# Mutating a minibinder against myosin light chain 3

The target was myosin light chain 3, skeletal muscle isoform: TEFSADQIEDFKEAFGLFDRIGDSQVAFNQVADIMRALGQNPTNKDVTKILGNPSADDMANKRLNFDAFLPMLKEVDALPKGTYDDYVEGLRVFDKEGNGTVMGAELRIVLSTLGEKMTEPEIDALMAGQEDEGSVHYEAFVKHIMSV

The starting binder was: KKKKKDDDDDELDEKIIKLTIKMMAKRFKKEMKKLGKDDEDAAEDFEEKLKEVAKNAKKNGLPFSEIIQYLFFLYNIIEFILFVIKKR

Backbone model:
């Protein structure tokens, strides 16, 4: 998808908000945030791959200008949306221990309170067979929901 | 005399947060249209909820970079909920 000249000027202006040292560049570790501020929703994995799988040191220290950034933004804009990875990334927020699970009680609260709020019978039907001692293995859960 | 630079950085951070929320709300509206639900009030409500979330995150001491990341993760949960509702 091609961006209009007006869009590109808006992108340049927003990019400039992230350049705090005034060298017309931004750090690699700012790229995901900039893309999100510009209306894109890449996962962290998407951004890492687009940056060329940089080392942790490069993520902290390498910088890029807008001319290098714009093709990366175009690449993100072309990515499929509503994927398995998108949904897993969202649920990972609740996995503070990093063990691949989320508390079933917490997931029920999210489902009942955010967006197009689900009813309790709908949540019960969705969650049936998905809890293991009160925990949900959210990668498996997302695969289950996405399968037909 | 205290440095004015920190106040300027806070103003830029707020501009970025507001821009991010506005763009997420715009994207939410676009996704609702794909589901056949062109509801302007729902998009406005979503934007206001994101503003409240950002305000609460700042009140709870989250730094700017973590606020942006937090908003992104919440948006992905919302997209998942929309997908789940579509599948029912």
């Amino acid at each position: 998808t091609e961006f209009s000249a007006d869009q590109i000027e808006d992108f340049k202006e927003a990019f400039g908000l992230f350049d705090r040292i005034g060298d017309s560049q931004v750090a690699f570790n700012q790229v995901a945030d900039i893309m999100r501020a510009l209306g894109q929703n890449p996962t962290n994995k998407d951004v890492t791959k687009i940056l060329g799988n940089p080392s942790a040191d490069d993520m902290a220290n390498k910088r890029l200008n807008f001319d290098a950034f714009l093709p990366m933004l175009k690449e993100v804009d072309a990515l499929p949306k509503g994927t398995y990875d998108d949904y897993v990334e969202g649920l990972r927020v609740f996995d503070k221990e990093g063990n691949g699970t989320v508390m079933g009680a917490e997931l029920r609260i999210v489902l009942s309170t955010l967006g197009e709020k689900m009813t309790e019978p709908e949540i019960d039907a969705l969650m049936a067979g998905q809890e293991d001692e009160g925990s949900v293995h959210y990668e498996a859960f997302v695969k289950h929901i996405m399968s037909v | 005399k205290k440095k004015k630079k920190d106040d300027d950085d806070d103003e830029l951070d707020e501009k970025i947060i507001k821009l991010t929320i506005k763009m997420m709300a715009k994207r939410f509206k676009k996704e609702m249209k794909k589901l056949g639900k062109d509801d302007e009030d729902a998009a406005e409500d979503f934007e206001e909820k994101l503003k409240e979330v950002a305000k609460n995150a700042k009140k709870n001491g989250l730094p700017f970079s973590e606020i942006i990341q937090y908003l992104f993760f919440l948006y992905n949960i919302i997209e998942f909920i929309l997908f789940v509702i579509k599948k029912r």

All structures and outcomes described here were computed, and none was measured.

Mutant 1. The binder received L12Y, L19F and F72V. Leu12 had touched target Arg20; Leu19, target Ala14 and Ala37; and Phe72, target Arg36, Asn41 and Pro42. Together the mutations were predicted to benefit binding relative to the start, and this mutant became the baseline, the design carried forward. Tyr12 kept its contact, Val72 retained only target Asn41, and Phe19 reached target Glu13, Ala14, Leu17 and Leu38. The ring may have filled this largely nonpolar patch better, although its effect was not isolated.

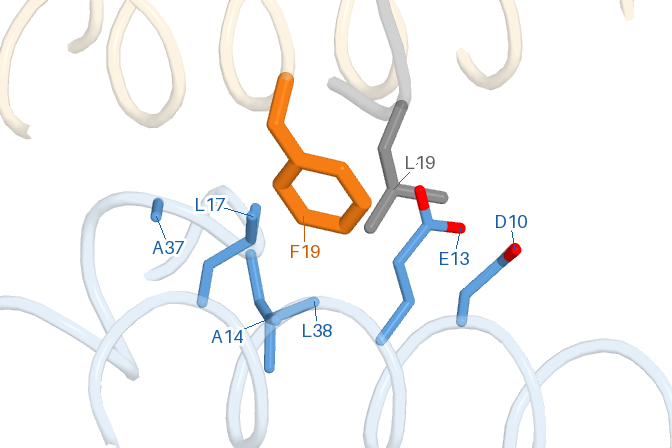
L19F near target Glu13, Ala14, Leu17 and Leu38, with the old side chain gray, the new one orange and target residues blue. The close-ups each come from a single predicted structure, whose polar contacts are dashed; the text counts only contacts that most of the models share.

Mutant 2. D9I replaced an aspartate salt-bridged to target Arg20, and E79K a glutamate with no lasting target contact. In prediction, the mutant looked neither better nor worse than the baseline, which stood. Ile9 only grazed Arg20 and Lys79 found no partner, suggesting that this bridge was dispensable here.

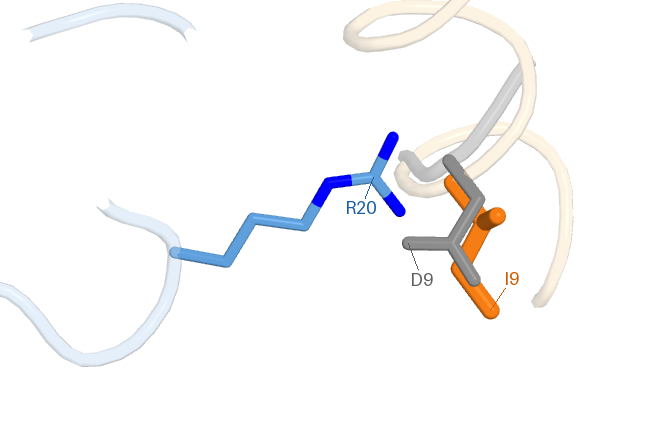
D9I beside target Arg20, with the old binder superimposed on the new pose.

Mutant 3. K22N and V72N changed a lysine that brushed target Glu13 and a valine resting on target Asn41. Predicted affinity remained about level, and the baseline was kept. Asn22 had no stable target contact, while Asn72 lay against target Arg36 and hydrogen-bonded to its backbone, perhaps trading one modest interaction for another.

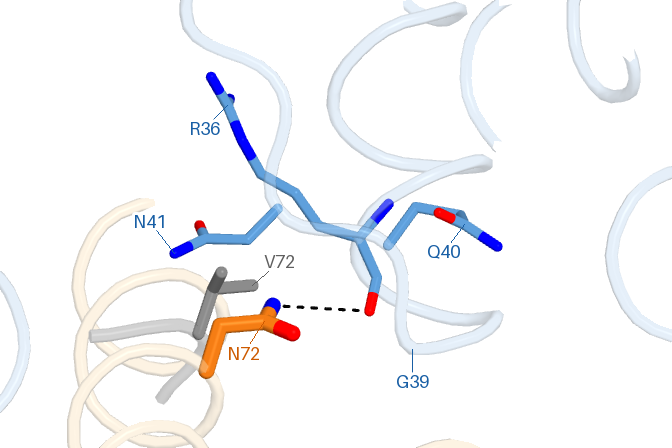
V72N near target Arg36 and Asn41.

Mutant 4. D8S altered a residue outside the interface, and F19Q replaced the ring lying on target Glu13, Ala14, Leu17 and Leu38. With both introduced, the modelled complex was weaker, and they were dropped. No reliable binding arrangement emerged, so new contacts could not be assigned. A polar amide plausibly suited this patch poorly.

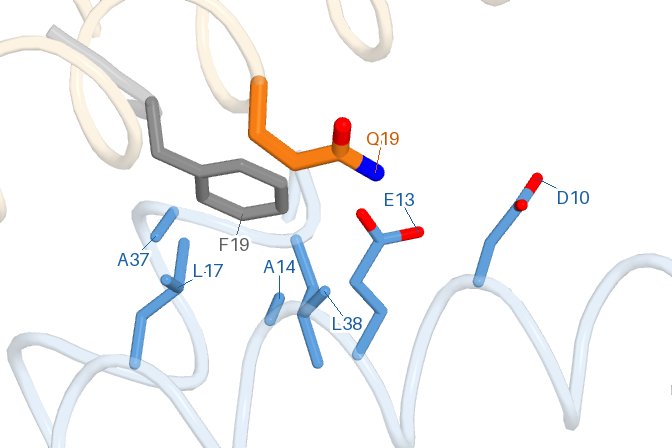
F19Q near target Ala14, Leu17 and Leu38.

Mutant 5. I16V and T20V changed residues touching target Phe18 and Ala37, respectively. The pair was predicted to be detrimental to binding and was discarded. Val16 met target Leu17 and Phe18 and Val20 still met Ala37, while binder Val72 lost target Asn41. These small differences did not clearly explain the decline.

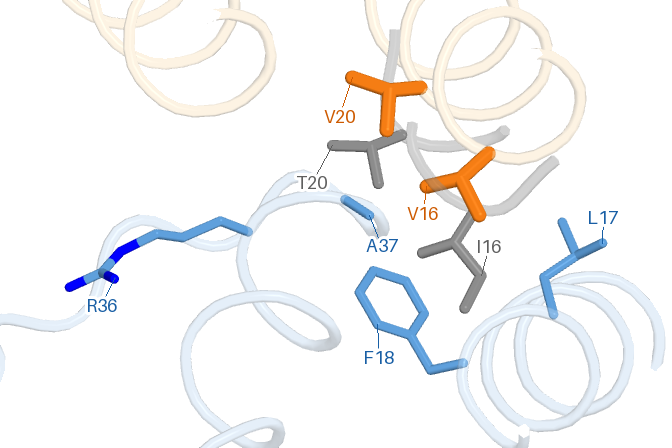
I16V and T20V with target Leu17, Phe18 and Ala37.

Mutant 6. K22R and I77F replaced residues that only grazed target Glu13 and Leu91, respectively. The mutant looked like a better binder in prediction and became the baseline. Arg22 formed a salt bridge with Glu13, and Phe77 settled among target Gly90, Leu91, Phe94 and Val110. Charge pairing, fuller occupation of a hydrophobic pocket, or both could have contributed.

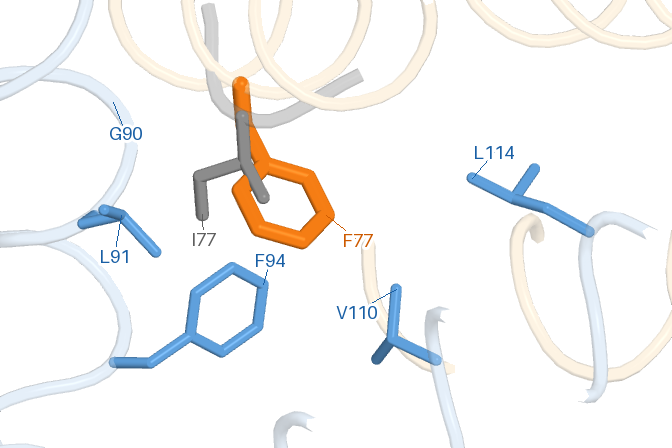
I77F among target Gly90, Leu91, Phe94 and Val110.

Mutant 7. N76L changed an asparagine lying against target Asp86, and F83E a ring contacting target Tyr87, Ile145 and Met146. Computed affinity was roughly retained, and the baseline stood. Leu76 met target Asn41 and Tyr87, whereas Glu83 made no lasting target contact. A gain at one position may have offset a loss at the other.

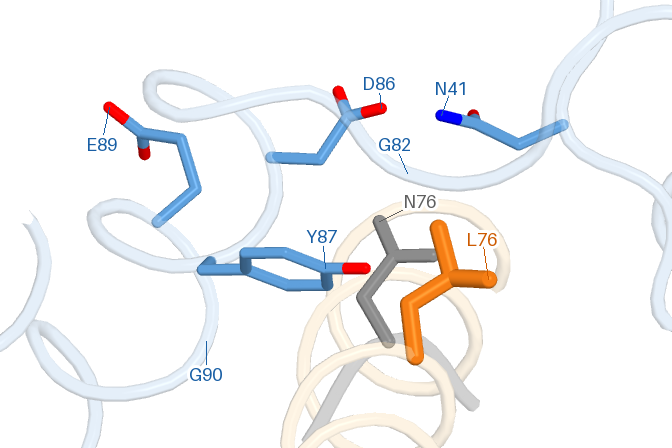
N76L near target Asn41, Asp86 and Tyr87.

Mutant 8. N76L, at the position touching target Asp86, was now paired with D39S, outside the interface. With these mutations the predicted complex was tighter, and both entered the baseline. Leu76 stayed against Asp86, Ser39 had no target partner, and binder Phe19 gained target Ala37. Leucine may have been easier to bury than asparagine, consistent with mutant 7, although a contribution from Ser39 could not be excluded.

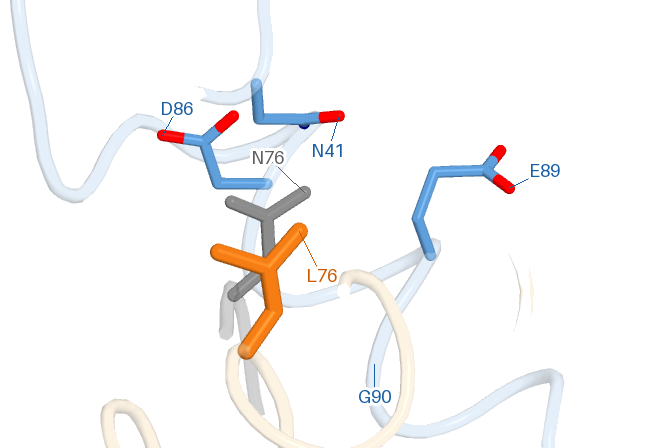
N76L near target Asp86, Glu89 and Gly90.

Mutant 9. D9N altered the aspartate paired with target Arg20, and L76A shortened the leucine on target Asp86. Relative to the baseline, they were expected to harm binding and were not kept. Asn9 hydrogen-bonded to Arg20, Ala76 scarcely reached the target, and binder Phe83 lost target Ile145. Since mutant 2 had tolerated losing Asp9, reduced packing at position 76 seemed the likelier cause.

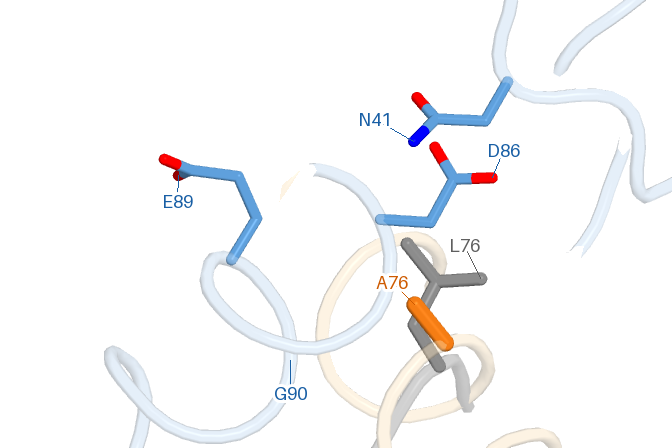
L76A near target Asp86 and Gly90.

Mutant 10. L76E and F80Y changed the leucine on target Asp86 and a ring surrounded by target Tyr87, Leu91, Phe141, Val142 and Ile145. The modelled mutant looked like a far worse binder than the baseline and was dropped. The binder shifted, leaving Glu76 with only glancing contacts and Tyr80 against target Tyr87, Ile145 and Met146. An acid beside Asp86 and a hydroxyl in a nonpolar pocket were both plausible penalties.

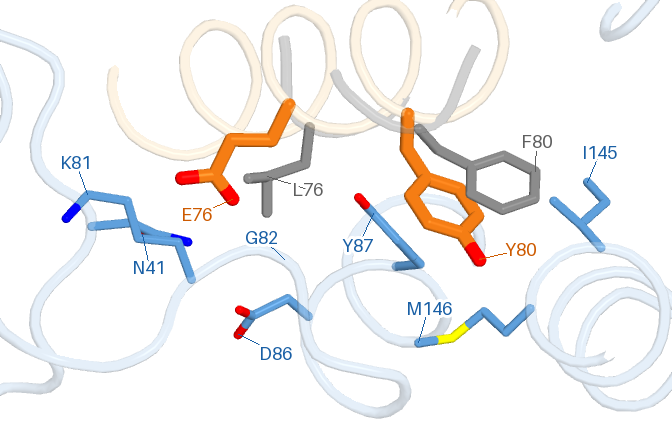
F80Y and L76E near target Asp86, Tyr87, Ile145 and Met146, with the old binder superimposed on the new pose.

Mutant 11. K26I replaced a lysine salt-bridged to target Asp10, and V72M a valine touching target Arg36 and Asn41. Predicted affinity fell far below that of the baseline, which was kept. Met72 preserved both contacts, but Ile26 no longer engaged the target. The lost salt bridge was a likely cause, although methionine may also have fitted poorly.

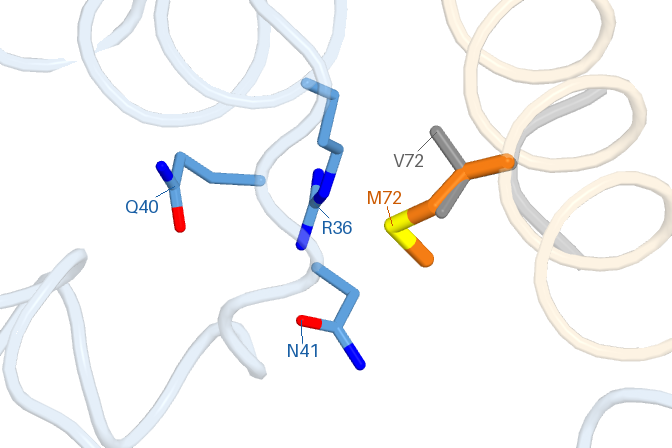
V72M beside target Arg36, Gln40 and Asn41.

Mutant 12. K15R changed a lysine that skimmed target Leu17, and L76P the leucine on target Asp86. When they were introduced, the computed complex was weaker, and neither was retained. Arg15 rested on Leu17 and Pro76 on target Tyr87, while binder Phe80 and Phe83 lost target Leu91 and Tyr87, respectively. Proline cannot donate a backbone hydrogen bond and may have distorted the binder's third helix.

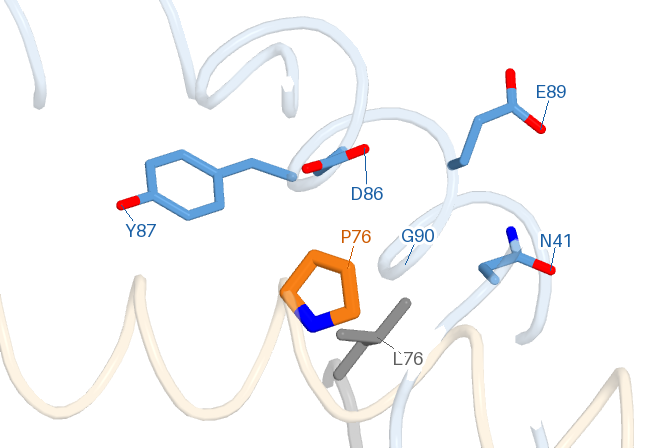
L76P near target Asp86 and Tyr87.

Mutant 13. M23Y and F73A replaced residues lying on target Asp10 and Glu89, respectively. The combination was predicted to benefit binding and became the baseline. Tyr23 kept Asp10 and added target Leu38, while Ala73 made only slight contact. Binder Arg27 gained a hydrogen bond to the Leu38 backbone, and binder Ser65 one to target Asp33. Redistributing bulk may have let the helices seat better.

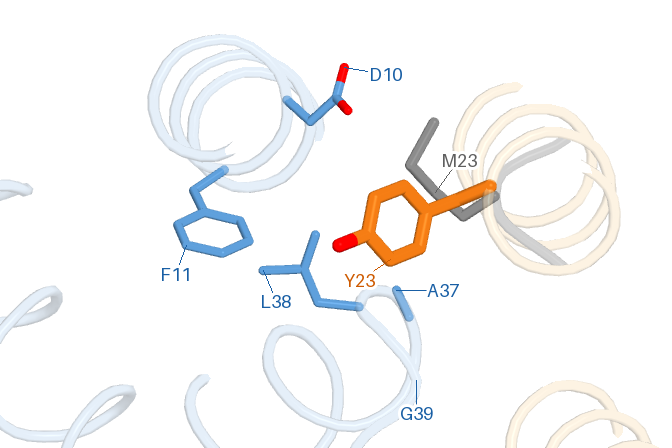
M23Y near target Asp10 and Leu38.

Mutant 14. V72L enlarged the valine on target Arg36 and Asn41, and E79M replaced a glutamate that brushed target Tyr87. In prediction, this looked like a better binder, and it became the baseline. Leu72 added target Gly39 and Gln40 to the valine's contacts, while Met79 remained peripheral. Broader packing on the target loop may have helped, as may removing a negative charge near an acidic surface.

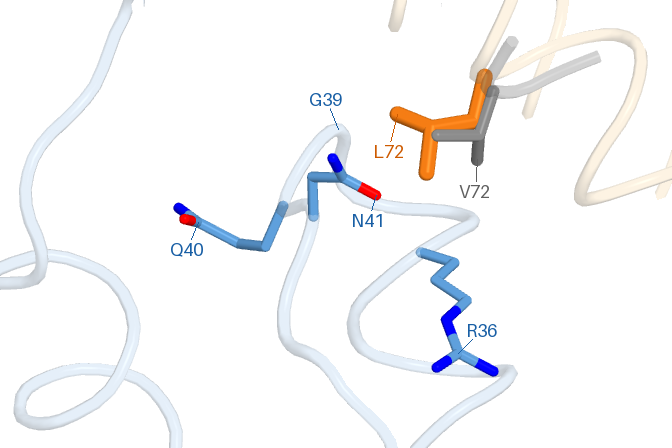
V72L with target Arg36, Gly39, Gln40 and Asn41.

Mutant 15. I68F changed an isoleucine on target Arg36 and Ala37, and F83M the ring on target Tyr87, Ile145 and Met146. Expected affinity diminished, so the baseline stood. Phe68 added target Asp33, but Met83 lost Met146, and binder Thr20 and Phe64 lost target Ala37 and Phe18, respectively. Crowding at position 68 or poorer coverage at 83 could have been responsible.

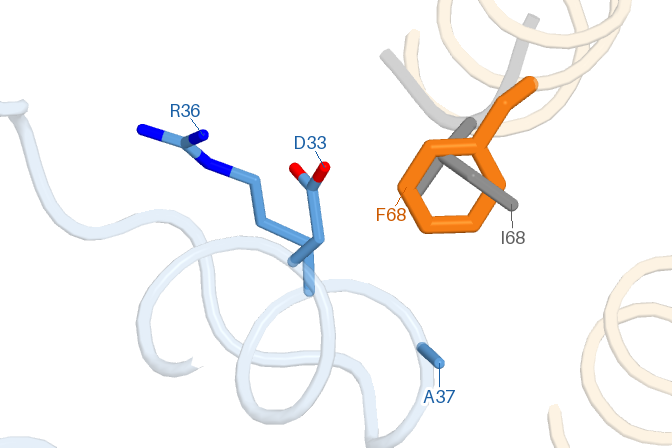
I68F beside target Asp33, Arg36 and Ala37.

Mutant 16. D13E lengthened an aspartate salt-bridged to target Arg20, and F83E replaced the ring on target Tyr87, Ile145 and Met146. With both present, the modelled complex was weaker, and they were discarded. Neither glutamate held a target contact, the binder moved, and its Lys37 lost a salt bridge to target Glu116. Releasing two separate anchors probably loosened the fit.

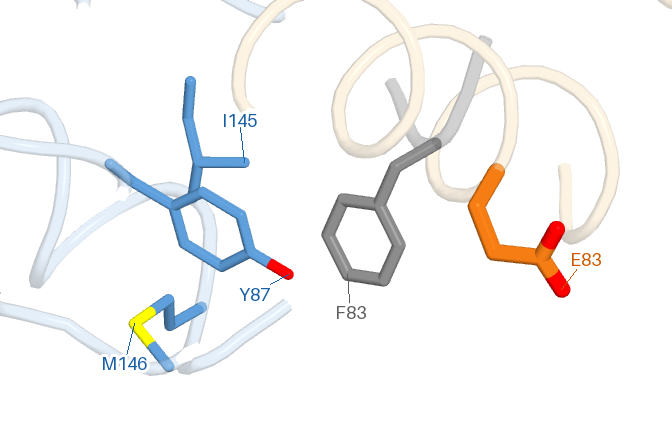
F83E near target Tyr87, Ile145 and Met146.

Mutant 17. M32R replaced a methionine that grazed target Glu116, and D41E an aspartate without a target partner. The pair was predicted to be detrimental to binding and was not adopted. Arg32 lay against target Leu114 and hydrogen-bonded to its backbone, but binder Ala42, Ile68 and Leu76 lost contacts. With other contacts gained as well, the cause remained unclear.

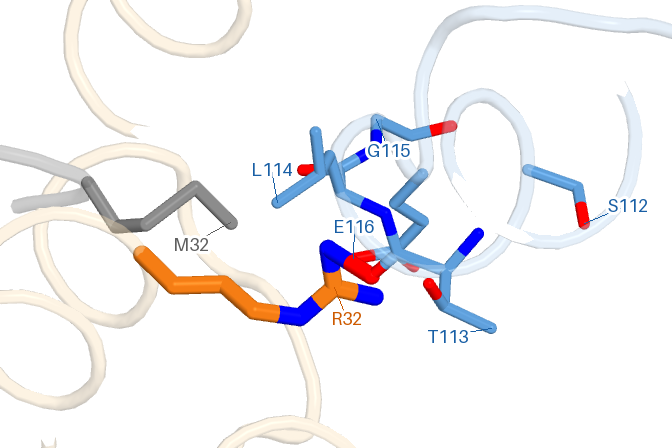
M32R near target Leu114, Gly115 and Glu116.

The best design was mutant 14, predicted to bind far better than the start, with a confidently modelled interface. It carried L12Y, L19F, K22R, M23Y, D39S, F72L, F73A, N76L, I77F and E79M.

Its sequence was: KKKKKDDDDDEYDEKIIKFTIRYMAKRFKKEMKKLGKDSEDAAEDFEEKLKEVAKNAKKNGLPFSEIIQYLLALYLFIMFILFVIKKR

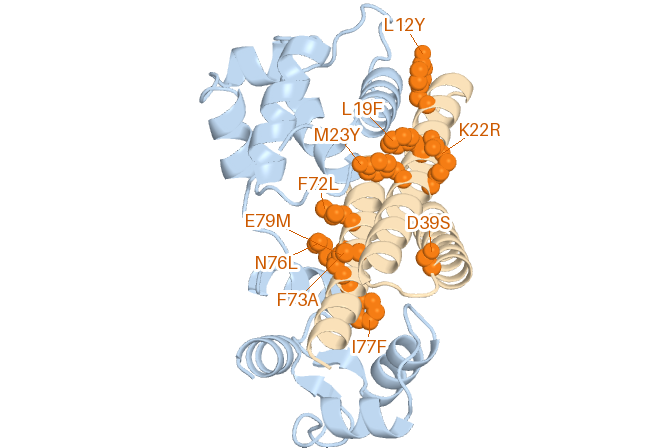
The final complex, with the target pale blue, the binder pale orange and side chains differing from the start as orange spheres.

On the binder's first helix, the predictions favored aromatic residues at positions 19 and 23, against the target patch around Leu38. These were flanked by complementary charges, with binder Asp13, Arg22 and Lys26 facing target Arg20, Glu13 and Asp10, respectively. On the third helix, they favored leucine at 72 and 76, with alanine sufficient at 73, and phenylalanine at 77, 80 and 83 against the hydrophobic target surface around Tyr87, Leu91, Phe94 and Ile145.

Because mutations came in groups, individual preferences remained inferences. The predictions argued against glutamine at binder position 19, paired valines at 16 and 20, loss of Lys26, a ring at 68, alanine, glutamate or proline at 76, a hydroxyl at 80, and loss of the ring at 83.